# Designing a nanobody against the glycine cleavage H protein

The target is the lipoyl-binding domain of the glycine cleavage system H protein from Thermotoga maritima. The site consists of strands carrying acidic, aromatic and small nonpolar side chains, with adjoining loops and a helix.

Target sequence: VATVGITNHAQEQLGDVVYVDLPEVGREVKKGEVVASIESVKAAADVYAPLSGKIVEVNEKLDTEPELINKDPEGEGWLFKME

Starting nanobody sequence: EVQLVESGGGVVQPGGSLRLSCAASGFTISNYNMYWYRQAAGIERELIASIRKSGKIHYVDSVKGRFTISRDNSENTMYLQMNSLRAEDTGLYYCAKGIGGGEVPDDGVGLTIDVWGQGTLVTVSS

Predicted structure:
């Protein structure tokens, strides 16, 4: 199981995150496919699947607390898990 | 060739309404995340609204409840209905197309808009 998120550098480039579009659990994806998107006050970004597999979990806290991506991008700001 | 052309800007009094259009050619808008940005004099371009290929919509707080993004896939056109306009809404409005995949960046996240329109000017003045 791989936990996917963004780097601290990426959240700095985005600025204040206001919305995250997370994938559905159970979705099958291929490496390089856009799986999620992040919107900030000044920028938008696509998040790509790092490998082919199936989405098994999403971070539902981001629906109400998208700023976790800024505060703890490599910890509590994780986006989804896949296998 | 991929293009985005905005129209519908103009001069309007506070409280007024305008409808902006973003006509797309060279690609199908429903296959991509699409965005509206605006740029006031002296500041960076800022995101105001988005519609995803899934149909999910997001607005920044400053326009929520006043602006409505939509798309007409049969006309390959995105719209921004702007109501209850205020002086701070004055600026150049751009539509933009997301990249929608491709080569994976090193950190797995692409900060990318690959096509911008030329912009349409909205002036809200009393």
């Amino acid at each position: 199981v791989a936990t996917v998120g963004i780097t601290n550098h990426a959240q700095e480039q985005l600025g204040d995150v206001v919305y995250v579009d997370l994938p559905e659990v159970g979705r099958e994806v291929k490496k390089g496919e856009v799986v999620a998107s992040i919107e900030s006050v000044k920028a938008a970004a696509d998040v790509y699947a790092p490998l082919s597999g199936k989405i098994v979990e999403v971070n539902e806290k981001l629906d109400t607390e998208p700023e976790l991506i800024n505060k703890d991008p490599e910890g509590e700001g994780w986006l989804f898990k896949m296998e | 060739e991929v293009q985005l052309v905005e129209s519908g800007g103009g001069v309007v009094q506070p409280g007024g309404s305008l409808r902006l259009s973003c006509a797309a050619s060279g690609f199908t808008i429903s296959n991509y995340n699409m965005y509206w940005y605006r740029q006031a004099a002296g500041i960076e371009r800022e995101l105001i609204a988005s519609i995803r290929k899934s149909g999910k919509i997001h607005y920044v707080d400053s326009v929520k409840g006043r602006f409505t993004i939509s798309r007409d896939n049969s006309e390959n056109t995105m719209y921004l209905q702007m109501n209850s306009l205020r002086a701070e809404d004055t600026g150049l409005y751009y539509c933009a197309k997301g990249i929608g995949g491709g080569e994976v960046p090193d950190d797995g996240v692409g900060l990318t808009i690959d096509v911008w329109g030329q912009g349409t000017l909205v002036t809200v003045s009393s």

All structures and binding outcomes here are computed, not measured. Numbering is sequential along each chain and follows no antibody scheme.

In the starting model, the binder's second binding loop, CDR2, faces target Tyr19, Asp21 and Glu39. Its third, CDR3, forms backbone hydrogen bonds with target Asp46 and Tyr48. This design is the first running best, and each candidate is built from the running best of the moment.

## p.Arg52Asp and p.Thr112Leu

Would a candidate with p.Arg52Asp and p.Thr112Leu be preferred over the running best? No, the running best is predicted to bind better, and it stays.

Binder Arg52 in CDR2 forms salt bridges with target Asp21 and Glu39, while binder Thr112 in CDR3 only grazes target Ala44 and Asp46. The candidate cannot be placed reliably. Aspartate plausibly repels the acidic pair, but the two mutations' effects cannot be separated.

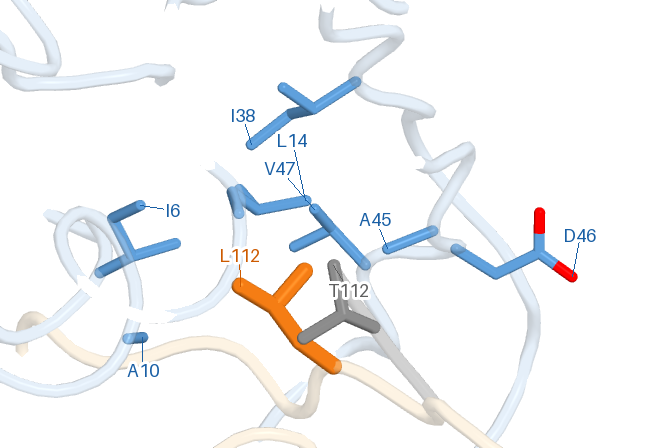
p.Thr112Leu with the old binder laid onto the new pose: the old side chain is gray, the new one orange, and target residues, including Ala45, Asp46 and Val47, blue. Each close-up shows one of several predicted models, with close polar atoms joined by dashes; the text counts only contacts that most of the models share.

## p.Arg52Ile

Is the p.Arg52Ile candidate a stronger binder? No, it is predicted to be weaker and is set aside.

Isoleucine can supply neither arginine's salt bridges nor its hydrogen bond to target Ser37. The new pose is uncertain, but losing these polar contacts seems costly even without adding a negative charge.

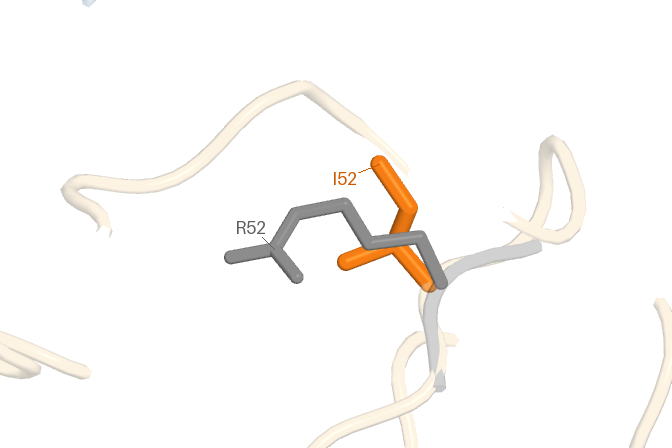
p.Arg52Ile, with the old binder overlaid on the new pose.

## p.Arg52Tyr

Where does p.Arg52Tyr belong: stronger binder, weaker binder, or no change? Weaker binder, by prediction, so it is dropped.

Tyrosine can donate a hydrogen bond, but its large neutral ring may fit poorly where arginine meets target Asp21 and Glu39. No dependable pose is available to confirm this.

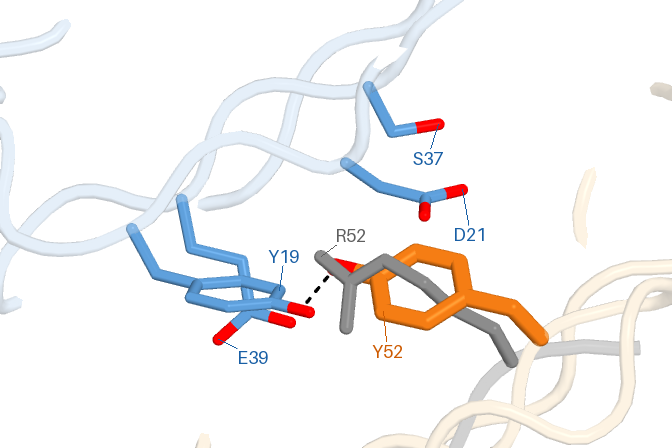
p.Arg52Tyr with target Tyr19, Asp21, Ser37 and Glu39.

## p.Val104Phe

Would p.Val104Phe strengthen the binder's grip? No, the modelled grip weakens, and valine stays.

Binder Val104 in CDR3 rests against target Gly32 and Tyr48. Phenylalanine is also nonpolar, so its size or shape is the likelier problem, although its contacts cannot be assigned with confidence.

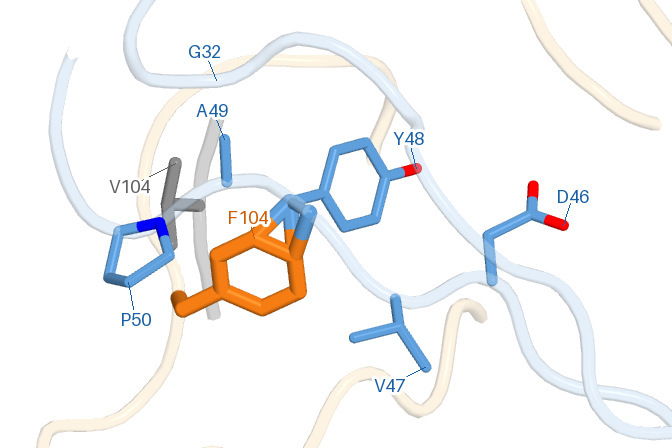
p.Val104Phe with target residues including Gly32, Tyr48 and Pro50.

## p.Pro105Leu

Would p.Pro105Leu be preferred for engaging the target? No, neither design is predicted to bind better, so the running best stands.

Binder Pro105 in CDR3 lies against target Tyr48, whereas leucine just brushes target Gln13. Binder Gly101, Gly102 and Asp106 gain hydrogen bonds to target Asp46, Tyr48 and Thr7 respectively, while binder Val104 leaves target Gly32. The loop appears to trade one arrangement for a comparable one.

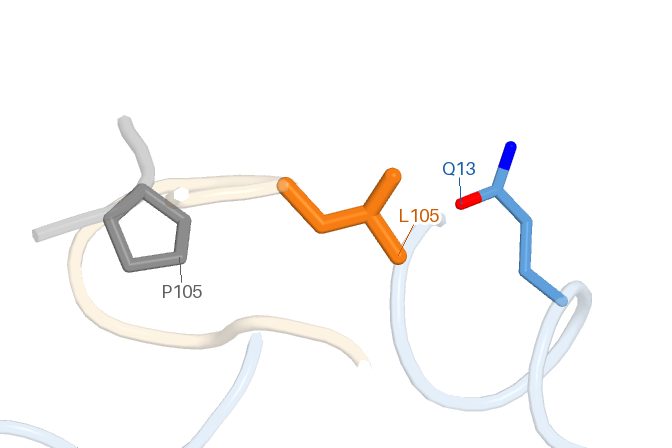
p.Pro105Leu near target Gln13, with the old binder superimposed on the new pose.

## p.Asn33Tyr and p.Val109Leu

Do p.Asn33Tyr and p.Val109Leu make a stronger binder? No, the prediction is a weaker one, and neither is kept.

Binder Asn33, in the first loop (CDR1), lightly touches target Ser37 and Asp46. Binder Val109 in CDR3 sits against target Ile6 and Val47. Both replacements add bulk, but with two mutations and no trustworthy pose, the cause remains open.

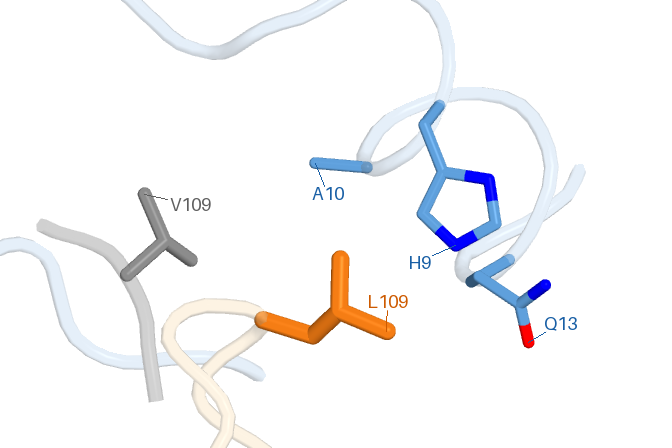
p.Val109Leu with target His9, Ala10 and Gln13, the old binder laid onto the new pose.

## p.Pro105Ile and p.Asp107Gln

Do p.Pro105Ile and p.Asp107Gln together count as stronger, weaker or no change? No change is predicted, and the running best remains.

Binder Ile105 exchanges proline's contact with target Tyr48 for packing against target Leu14 and a backbone hydrogen bond to target His9. Binder Asp107 skims target Thr7 and Ala10, while glutamine there finds no steady partner. Binder Lys56 and Asp106 gain hydrogen bonds, but binder Arg52 and Val104 lose packing, so gains and losses may cancel.

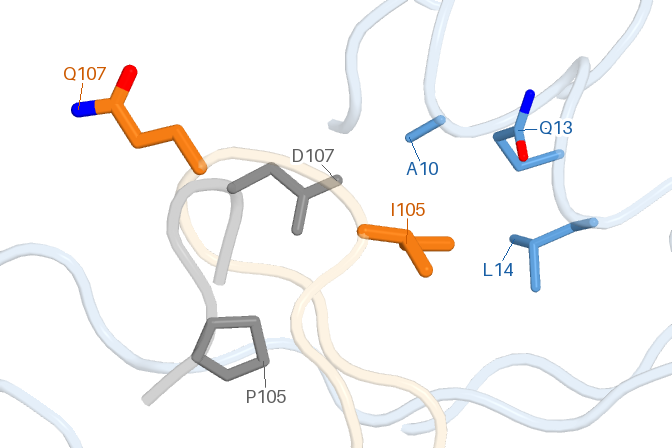
p.Pro105Ile and p.Asp107Gln with target Ala10, Gln13 and Leu14, the old binder overlaid on the new pose.

## p.Val109Trp

Would p.Val109Trp tighten the hold on the target? Yes, predicted binding strengthens, and this candidate becomes the running best.

Tryptophan keeps valine's contacts with target Ile6 and Val47 and also reaches target Ala10, Gln13 and Ala45. Binder Thr112 gains a hydrogen bond to target Asp46. The broad ring probably covers a largely nonpolar surface between helix and strand that valine is too small to span.

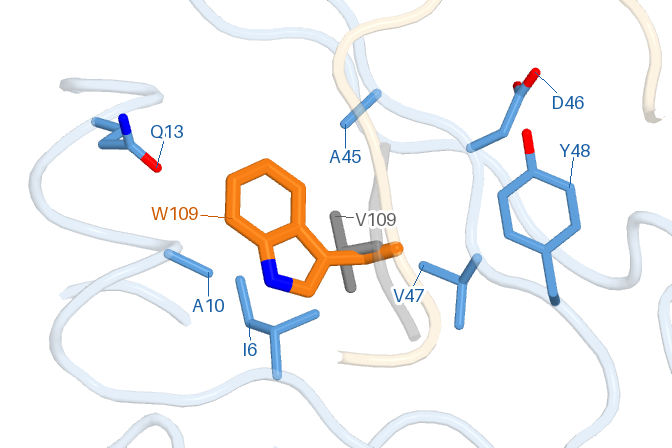
p.Val109Trp with target residues including Ile6, Ala10, Gln13, Ala45 and Val47.

## p.Asn31Thr and p.His58Phe

Would adding p.Asn31Thr and p.His58Phe be preferred over the running best? Yes, the candidate is predicted to bind better, and both carry forward.

In CDR2, binder His58 touches target Tyr19 and hydrogen-bonds to target Glu39. Phenylalanine gives up that bond but lies against both target Val18 and Tyr19. Meanwhile, binder Trp109 loses contact with target Ile6. Binder position 31 in CDR1 has no steady contact before or after, so wider nonpolar packing by Phe58 is a plausible explanation, though no candidate isolates it.

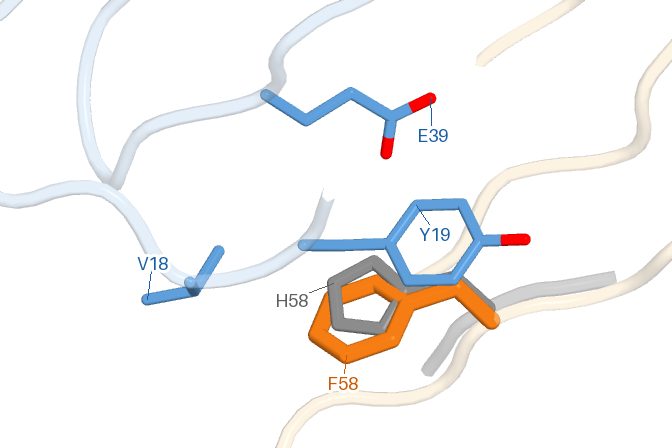
p.His58Phe with target Val18, Tyr19 and Glu39.

## p.Thr112Asn

Is the p.Thr112Asn candidate a stronger binder? No, it is predicted to be far weaker, and threonine stays.

Binder Thr112 now lies along target Ala44, Ala45 and Asp46, with a backbone hydrogen bond to Ala44 and another hydrogen bond to Asp46. Asparagine keeps all of these, and binder Trp109 gains packing against target Ala45, so the contacts do not explain the loss. Threonine's preference for an extended backbone may matter.

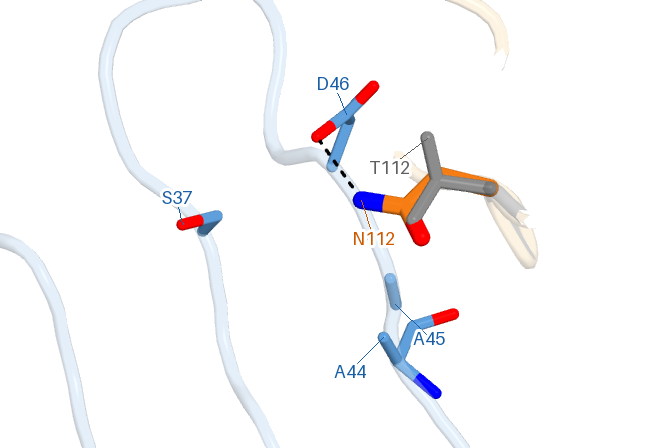
p.Thr112Asn with target Ser37, Ala44, Ala45 and Asp46.

## p.Pro105Trp

Which bin takes p.Pro105Trp: stronger, weaker or no change? Weaker, by a large predicted margin, so proline remains.

The proline that meets target Tyr48 gives way to a much larger residue, and no reliable pose emerges. Leucine and isoleucine are tolerated in earlier candidates, which suggests trouble with tryptophan's bulk more than a strict need for proline.

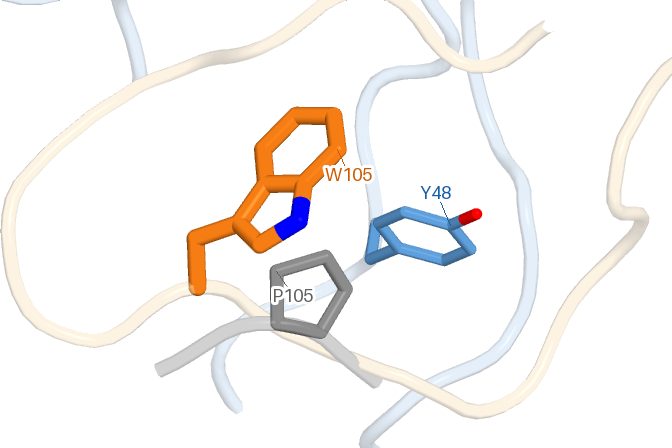
p.Pro105Trp with target Tyr48.

## p.Ile113Phe

Would p.Ile113Phe strengthen the grip? No, the computed grip is much weaker, and the mutation is discarded.

Either side chain at this CDR3 position touches target Ala44. With phenylalanine, binder Trp109 gains packing against target Ala45, but binder Thr112 loses its packing against target Ala45 and Asp46, as does binder Arg52 against target Tyr19. The ring may push its neighbors out of place.

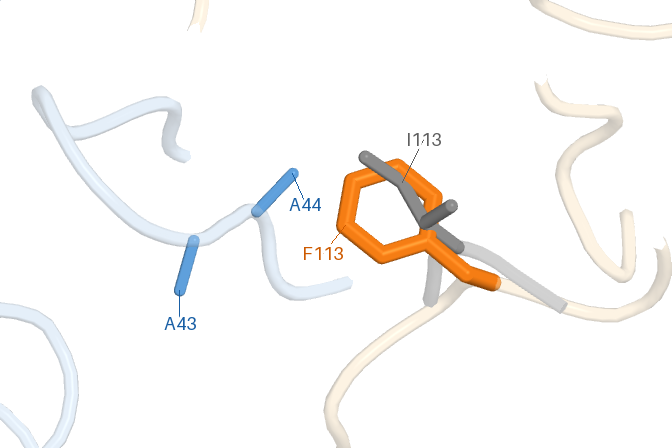
p.Ile113Phe with target Ala43 and Ala44.

## p.Arg52His

Would p.Arg52His be preferred over the running best? Yes, it is predicted to bind slightly better and takes over as the running best.

Like arginine, histidine contacts target Tyr19 and Asp21, but it replaces the salt bridge to target Glu39 with packing and a hydrogen bond. Binder Asn33 also gains a hydrogen bond to target Ser37. A compact polar ring may suit this spot better than isoleucine or tyrosine, although those were tried on the starting design.

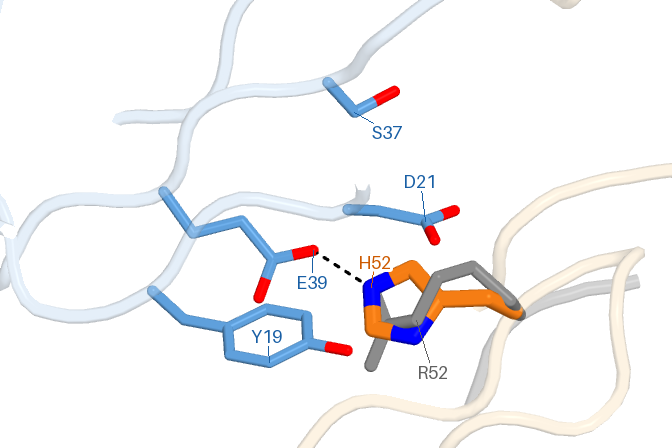
p.Arg52His with target Tyr19, Asp21, Ser37 and Glu39.

## p.His52Lys and p.Leu111Phe

Is a candidate with p.His52Lys and p.Leu111Phe stronger? No, it is expected to bind about as well, and neither mutation is kept.

Lysine restores the salt bridge to target Glu39 and still touches target Tyr19 and Asp21. In CDR3, binder Leu111 makes only glancing contacts, whereas phenylalanine settles against target Gln13, Leu14 and Ala43. The extra packing brings no net predicted gain in this pairing.

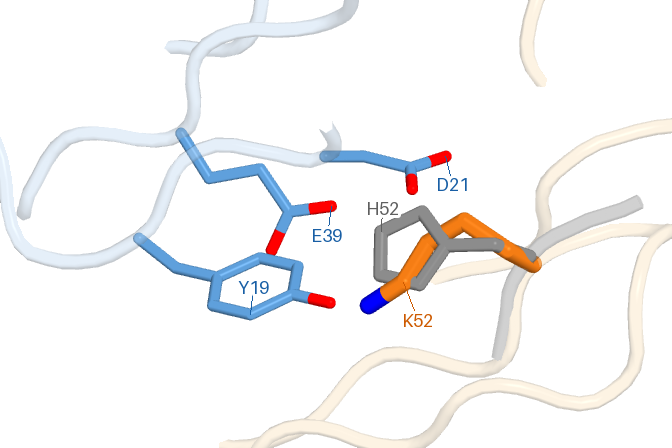
p.His52Lys with target Tyr19, Asp21 and Glu39.

## p.Asn33Asp and p.His52Lys

How do p.Asn33Asp and p.His52Lys sort together: stronger, weaker or no change? No change in predicted binding, so the running best holds.

Binder Asp33 loses asparagine's hydrogen bond to target Ser37 and puts a negative charge near target Asp46. Binder Lys52 bonds to that serine instead and forms a salt bridge with target Glu39. The binder's framework also gains packing against target Val41 and Lys42. These gains may offset the repulsion.

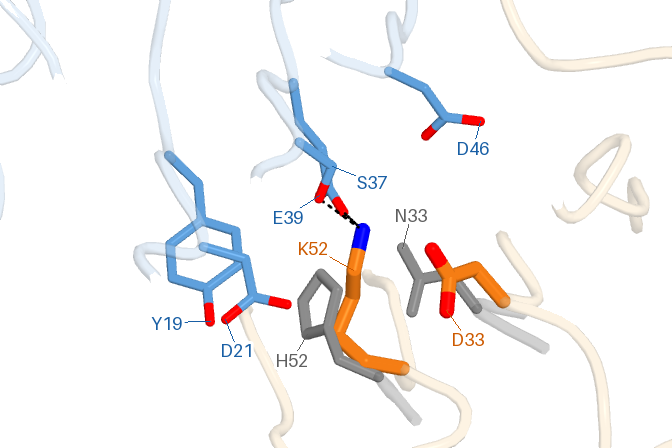
p.His52Lys and p.Asn33Asp with target Tyr19, Asp21, Ser37, Glu39 and Asp46.

## What this target wants from a binder

The overall best design carries p.Asn31Thr, p.Arg52His, p.His58Phe and p.Val109Trp. It is predicted to bind far better than the start, with moderate confidence in the modelled interface.

Final sequence: EVQLVESGGGVVQPGGSLRLSCAASGFTISTYNMYWYRQAAGIERELIASIHKSGKIFYVDSVKGRFTISRDNSENTMYLQMNSLRAEDTGLYYCAKGIGGGEVPDDGWGLTIDVWGQGTLVTVSS

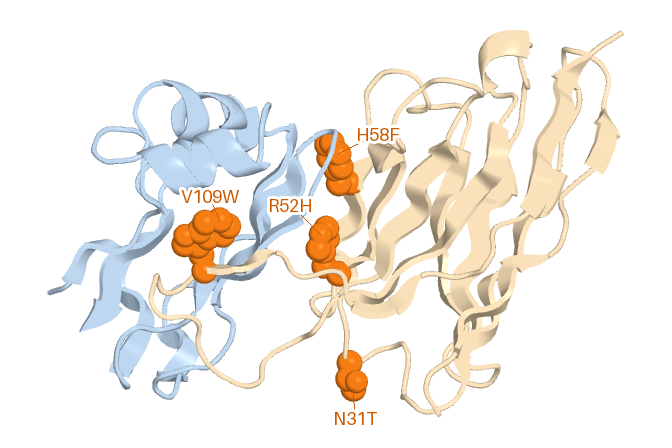
The final complex, with the target pale blue, the binder pale orange, and side chains that differ from the start as orange spheres.

In CDR3, the predictions favor keeping binder Gly108, Gly110 and Thr112 paired with the backbone of target Tyr48, Asp46 and Ala44. They also favor tryptophan at binder position 109, reaching toward the target's helix.

In CDR2, they favor a compact or flexible hydrogen-bond donor at position 52, facing target Glu39: histidine narrowly leads arginine, and lysine is comparable in paired mutations. Binder Ser50 and Lys56 also partner the target's acidic patch. Phenylalanine at binder position 58, tested only alongside Thr31, appears to suit target Val18 and Tyr19.

The predictions disfavor isoleucine, tyrosine and probably aspartate at binder position 52, asparagine at 112, and the large aromatic residues tried at 104, 105 and 113. Added bulk seems useful only where the target has room for it, and extra contacts alone do not ensure stronger predicted binding.